Recognition of a DUF3887 domain-containing protein by a helical minibinder

The target was a DUF3887 domain-containing protein, possibly a single domain of it. Its binding site consisted of a loop and the adjoining face of several strands. All structures and binding outcomes described here were computed, not measured.

Target sequence: MSFSTVDFKVFEKKLASAVDSAGSLDEIEAWLRAQQGVKSVQLTDYLMKSNPPQREFIVEFKMQNGSTVKKIVNIFDLGNRQFEFHELRDE

Starting sequence of the 64-residue binder: QPVLSEAEFDRVQARQFKDQAEYYARKAARSGDRAAVIREFERAAEQFARNIKEMRAENRRRLQ

In silico complex, binder last:
Amino acid sequence: MSFSTVDFKVFEKKLASAVDSAGSLDEIEAWLRAQQGVKSVQLTDYLMKSNPPQREFIVEFKMQNGSTVKKIVNIFDLGNRQFEFHELRDE
Amino acid sequence: QPVLSEAEFDRVQARQFKDQAEYYARKAARSGDRAAVIREFERAAEQFARNIKEMRAENRRRLQ
Repeated sequence: MSFSTVDFKVFEKKLASAVDSAGSLDEIEAWLRAQQGVKSVQLTDYLMKSNPPQREFIVEFKMQNGSTVKKIVNIFDLGNRQFEFHELRDE
Repeated sequence: QPVLSEAEFDRVQARQFKDQAEYYARKAARSGDRAAVIREFERAAEQFARNIKEMRAENRRRLQ
């Protein structure tokens, strides 16, 4: 599956739901890697420490025109194995 | 932890503070006790400021 702008809007809704249901960063990473059109996923160790802490994945998508696009998935780590999706943004 | 230019550090700081503020805005909107959420945000903002002071000092040290 290749991505378009409409696909990212749909992907973002699914991602928010998956983050709400996840019990670990590993589960979120696995979910991201399993999505059709996602080429790579890398959890960053970005330490500008908000409260609640933020975690970011760099996600690479295969686009319909054959190019790739990198986006940032930003989430809050609420503790107690709970997370909240914040933003899907351009790198 | 990447070493950031001063300008990059400022941009990341501003973004993460904004993200934090938006988190607490959503929490307040769904809370029955908005005042408690606002107090929680104030504590979080104070902790963020302390963390940034330490991280900026380390980042400047690494730029040398």

The target's loop, Asp45 to Pro52, offered backbone groups and the nonpolar side chain of Met48. Its strands presented Phe76 and Leu78 among polar and charged residues, including Gln54, Glu56, Glu84, His86, Glu87 and Arg89. The binder's first helix spanned both regions, and its second lay against the loop. Each variant was made from and compared with the best design so far, called the parent sequence.

(1) The first variant changed glutamine 16 to aspartate in the binder's first helix, where the glutamine rested against the target's Met48 and Gln54. Introducing this substitution was predicted to lower binding. Asp16 kept only the contact with Met48, which the binder's Ile52 no longer touched. The shorter, charged side chain probably suited this partly nonpolar spot less well, and the starting design remained the parent sequence.

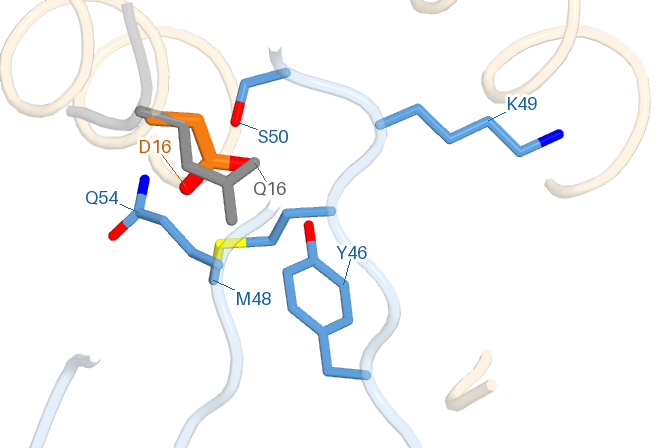
Glutamine 16 to aspartate, with the old side chain in gray, the new one in orange and target residues, including Met48 and Gln54, in blue. Dashes in these pictures mark polar contacts in a single prediction; the text counts only contacts that most of the models share.

(2) Next came glutamine 20 to methionine, one turn along. The glutamine lay against the target's Asn51 and hydrogen-bonded to its backbone. In the model, the substitution appeared to leave the binder better at binding the target. Met20 settled against the target's Ser50 instead, while the binder's Asp19 stopped packing against target Gln54. A flexible nonpolar chain may have fitted the loop at a lower cost in shed water. This variant became the parent sequence.

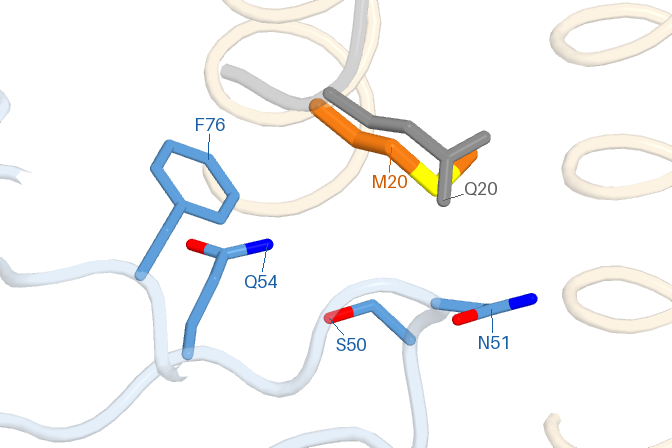
Glutamine 20 to methionine, beside the target's Ser50, Asn51, Gln54 and Phe76.

(3) Lysine 18 to arginine altered a first-helix position with no lasting contact to the target. Here the substitution kept predicted binding about steady. Arg18 found no regular partner either, as seemed reasonable for an exchange of exposed positive residues, and the lysine was retained.

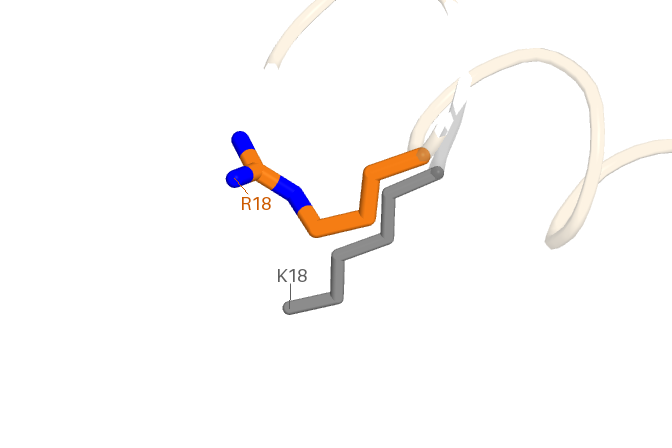
Lysine 18 to arginine, with no target residue near enough to be drawn.

(4) Arginine 15 to glutamate reversed a charge in the first helix. The arginine lay against the target's Arg89, although both were positive. The substitution severely compromised predicted affinity, and no reliable binding arrangement emerged. Arginines can stack despite their charge, so a useful contact may have been lost, and the target's nearby Glu87 may have repelled the glutamate. Arg15 stayed.

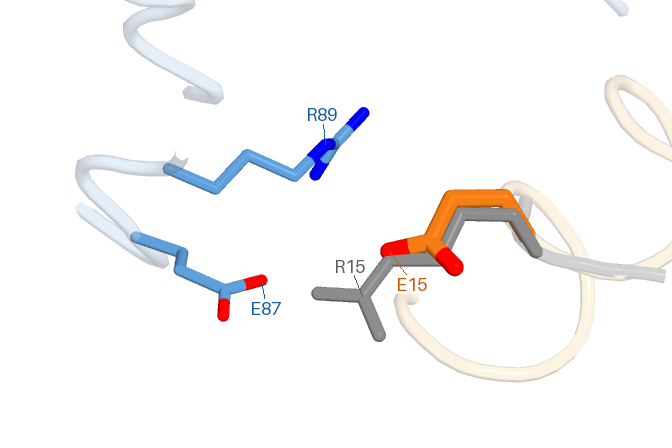
Arginine 15 to glutamate, laid onto the parent's pose near the target's Glu87 and Arg89.

(5) This variant combined glutamine 16 to threonine, lysine 18 to arginine and glutamate 22 to glutamine, all in the first helix. Gln16 touched the target's Met48 and Gln54, Lys18 had no steady partner, and Glu22 packed against and hydrogen-bonded to the target's His86. Introducing the three was predicted to raise binding. Thr16 kept the Met48 contact and a backbone hydrogen bond to Gln54, Gln22 preserved both interactions with His86, and Arg18 now formed a salt bridge with the target's Glu87. Packing along the loop was redistributed, with the binder's Phe9, Val12 and Met55 leaving Met48. The added net positive charge plausibly suited the acidic strands, but Arg18 alone had been neutral and no single substitution could be credited. All three were carried forward.

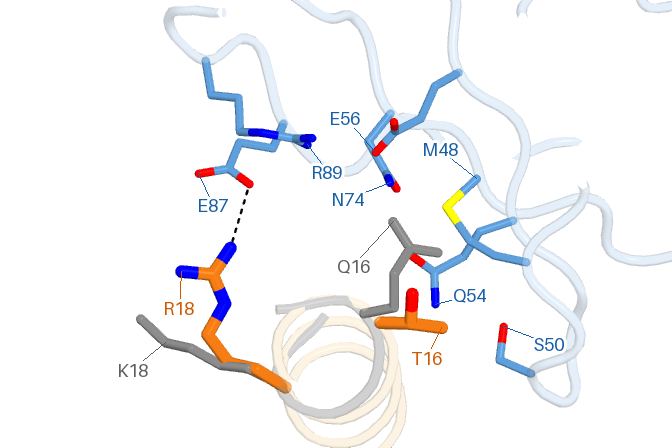
Glutamine 16 to threonine and lysine 18 to arginine, with target residues including Met48, Gln54 and Glu87.

(6) Arginine 15 to glutamate was paired with tyrosine 23 to lysine. Arg15 met the target's Arg89, while Tyr23, further along the helix, nestled among the target's Pro52, Phe76, Leu78 and Glu84. In the model, the pair left the binder far worse at binding, without a credible placement. Lysine seemed a poor replacement for a ring on this largely nonpolar patch, but Glu15 had been damaging alone and might have explained the whole loss. Neither was kept.

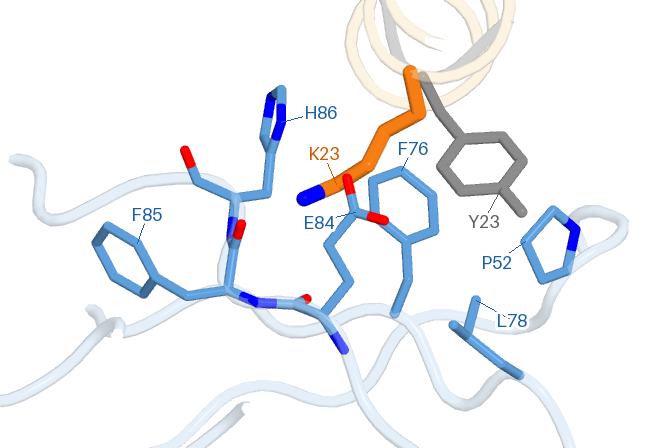
Tyrosine 23 to lysine, laid onto the parent's pose by target residues including Pro52, Phe76, Leu78 and Glu84.

(7) Arginine 15 to isoleucine put a branched nonpolar residue where the arginine had met the target's Arg89. Here the substitution lowered predicted binding. Ile15 only grazed Arg89, which now lay near the binder's Arg18 and formed a salt bridge with its Asp19. That bridge apparently did not make up for the reach of arginine, and the parent sequence stood.

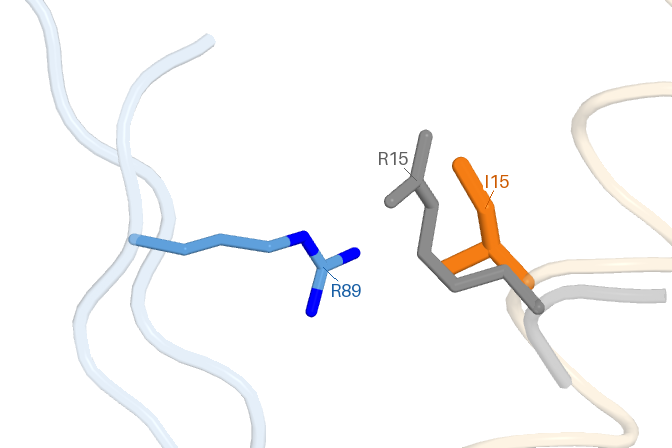
Arginine 15 to isoleucine, next to the target's Arg89.

(8) Arginine 15 to glutamine and glutamine 22 to aspartate came with asparagine 51 to glutamate in the binder's second helix. The old residues respectively touched the target's Arg89, hydrogen-bonded to its His86 and hydrogen-bonded to the backbone of its Lys49. Together the substitutions compromised predicted affinity. Each new residue still touched the same partner, and Glu51 formed a salt bridge with Lys49, but both hydrogen bonds disappeared, as did the bridge from binder Arg18 to target Glu87. These losses probably outweighed the new charge pair, and the variant was set aside.

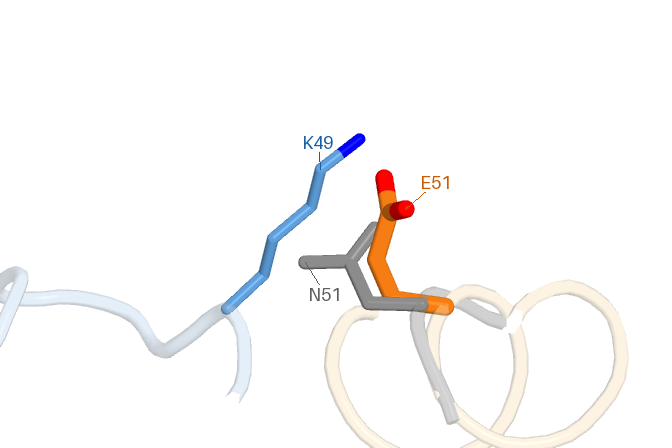
The binder's asparagine 51 to glutamate, beside the target's Lys49.

(9) Aspartate 19 to isoleucine replaced a first-helix residue that hydrogen-bonded to the target's His86 while sitting near the like charges of its Glu56 and Glu87. In the model, this left the binder much worse at binding, and no dependable complex was obtained. Isoleucine removed the charge but could not form the hydrogen bond, and its branched shape may have crowded these polar surroundings. It was not adopted.

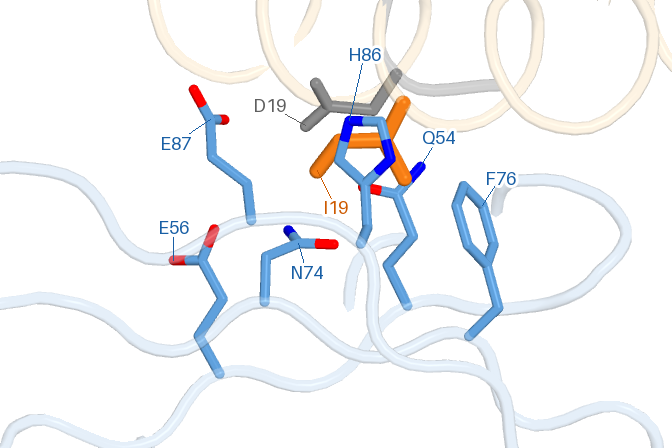
Aspartate 19 to isoleucine, laid onto the parent's pose among target residues including Gln54, Glu56, His86 and Glu87.

(10) Glutamine 13 to arginine accompanied aspartate 19 to asparagine in the first helix. Gln13 hydrogen-bonded to the target's Tyr46, and Asp19 to its His86. The two substitutions boosted predicted affinity. Asn19 hydrogen-bonded to both Gln54 and His86 of the target, whereas Arg13 gave up Tyr46 and merely brushed target Met48. The binder's Phe9 also returned to Met48. Removing a negative charge near two glutamates while preserving hydrogen bonding was the likeliest explanation, although asparagine was not tested alone. Both substitutions entered the parent sequence.

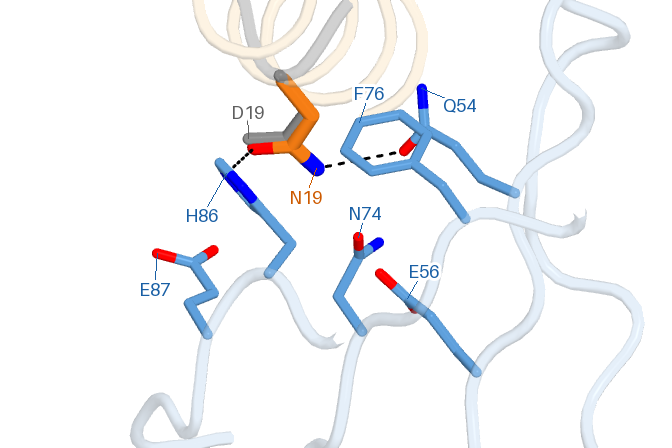
Aspartate 19 to asparagine, among target residues including Gln54, Glu56, His86 and Glu87.

(11) This variant joined arginine 13 to glutamine, arginine 30 to lysine and asparagine 51 to arginine. Arg13 scarcely reached the target, Arg30 formed a salt bridge from the first helix to target Glu84, and the binder's Asn51 hydrogen-bonded to the backbone of target Lys49. Here the substitutions sharply lowered predicted binding, leaving no trustworthy contacts to inspect. Gln13 had been tolerated earlier, so suspicion fell on a disturbed bridge at position 30 or on a bulky positive residue beside Lys49. The parent sequence was unchanged.

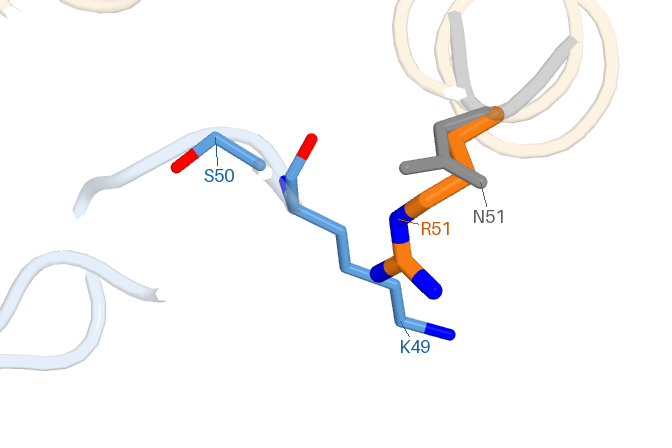
The binder's asparagine 51 to arginine, laid onto the parent's pose near the target's Lys49 and Ser50.

(12) Phenylalanine 9 to valine, tyrosine 24 to arginine and asparagine 51 to lysine all involved binder residues facing the loop. From the first helix, Phe9 touched the target's Met48, and Tyr24 met its Pro52 and hydrogen-bonded to its Asn51 backbone. The binder's own Asn51 held the backbone of target Lys49. The substitutions greatly compromised predicted affinity, and the binder could not be placed with confidence. Losing two rings and adding positive charge near Lys49 could each have contributed. None was retained.

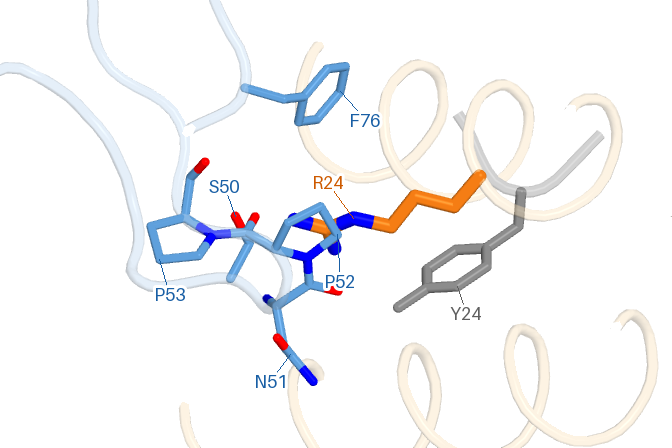
Tyrosine 24 to arginine, laid onto the parent's pose by target residues including Asn51, Pro52 and Phe76.

(13) Phenylalanine 9 to leucine and phenylalanine 48 to leucine changed one ring in each binder helix. Both rings touched the target's Met48, and Phe48 also covered its Lys49 and Ser50. Introducing the leucines was predicted to lower binding by a wide margin. Leu9 made no stable contact and Leu48 only skimmed Lys49, while the binder's Val12 and Met55 each lost a loop contact. Nonpolar character alone seemed insufficient without the breadth of at least one ring, and both phenylalanines stayed.

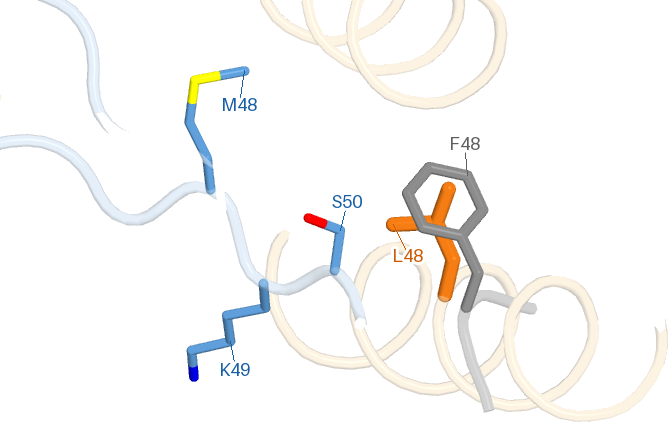
Phenylalanine 48 to leucine, beside the target's Met48, Lys49 and Ser50.

(14) Glutamine 22 to leucine came with arginine 30 to glutamine. Gln22 hydrogen-bonded to the target's His86, and Arg30 paired with its Glu84. In the model, the substitutions left the binder far worse at binding. The binder shifted on the target, and neither new residue kept a steady contact. One or both polar links had probably held the helix in register on the strands. The variant was discarded.

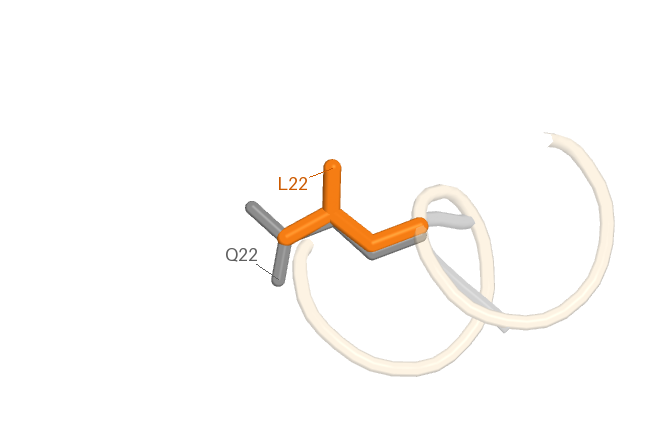
Glutamine 22 to leucine, with the parent binder laid onto the variant's pose and no target residue near enough to be drawn.

(15) Arginine 34 to lysine changed a second-helix residue that made no sustained contact with the target. Here predicted binding stayed about the same. Lys34 was similarly unengaged, presumably because the position lay outside the interface, and the parent sequence kept its arginine.

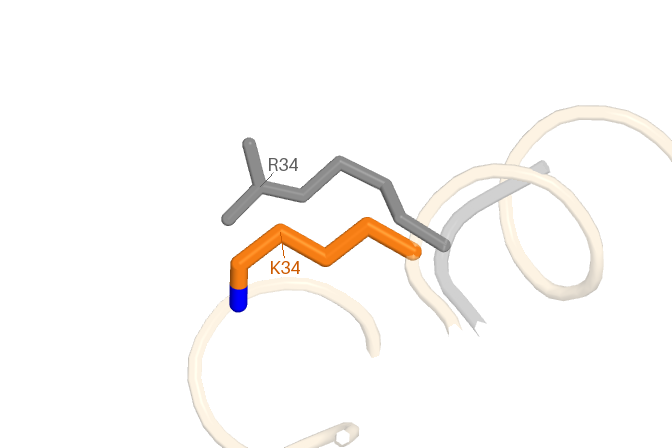
Arginine 34 to lysine, with no target residue within drawing range.

(16) Asparagine 19 to methionine replaced the binder side chain that hydrogen-bonded to the target's Gln54 and His86. The substitution compromised predicted affinity. Met19 spread over the target's Gln54, Asn74, Phe76 and His86 but formed neither hydrogen bond, and binder Arg18 lost its bridge to target Glu87. Broader packing apparently could not replace the polar links, and Asn19 was kept.

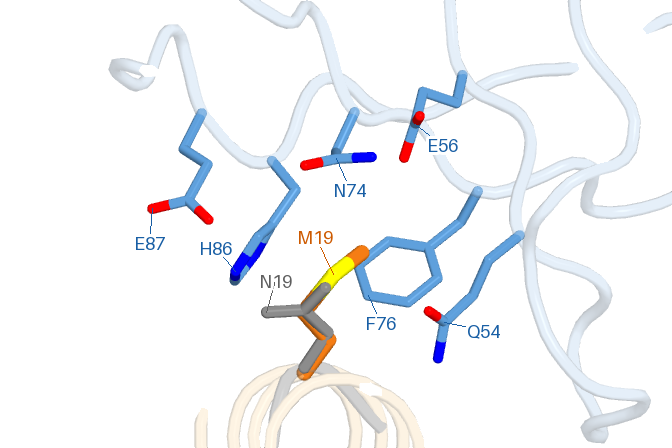
Asparagine 19 to methionine, among target residues including Gln54, Asn74, Phe76 and His86.

The best design overall was variant 10, which differed from the start by Arg13, Thr16, Arg18, Asn19, Met20 and Gln22. It was predicted to bind far better than the starting design, and its interface was modelled with confidence.

Final sequence: QPVLSEAEFDRVRARTFRNMAQYYARKAARSGDRAAVIREFERAAEQFARNIKEMRAENRRRLQ

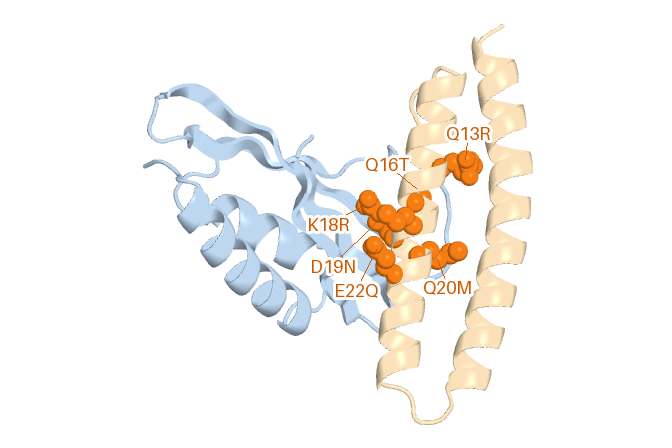
The whole final complex, with the target in pale blue, the binder in pale orange and side chains that differ from the start as orange spheres.

Along the target's loop, the predictions favored broad nonpolar packing supported by hydrogen bonds to the backbone. The binder's Phe9, Val12, Thr16, Phe48, Ile52 and Met55 gathered around target Met48, while its Tyr24 and Asn51 bonded to the loop backbone. Binder Tyr23 covered the patch formed by the target's Pro52, Phe76 and Leu78. Methionine was preferred to glutamine at position 20, although the final contacts did not explain why.

Over the strands, the predictions favored neutral hydrogen-bonding amides at binder positions 19 and 22, facing target His86, with arginines around them. Arg18 paired with the target's Glu87, Arg26 and Arg30 paired with its Glu84, and Arg15 lay against its Arg89 despite the shared charge. They disfavored aspartate at binder position 16, glutamate or isoleucine at 15, and nonpolar residues at 19. On the weaker evidence of combined substitutions, they also argued against shrinking the two phenylalanines, replacing the interface tyrosines, placing a charge at position 51, or giving up the polar links at 22 and 30.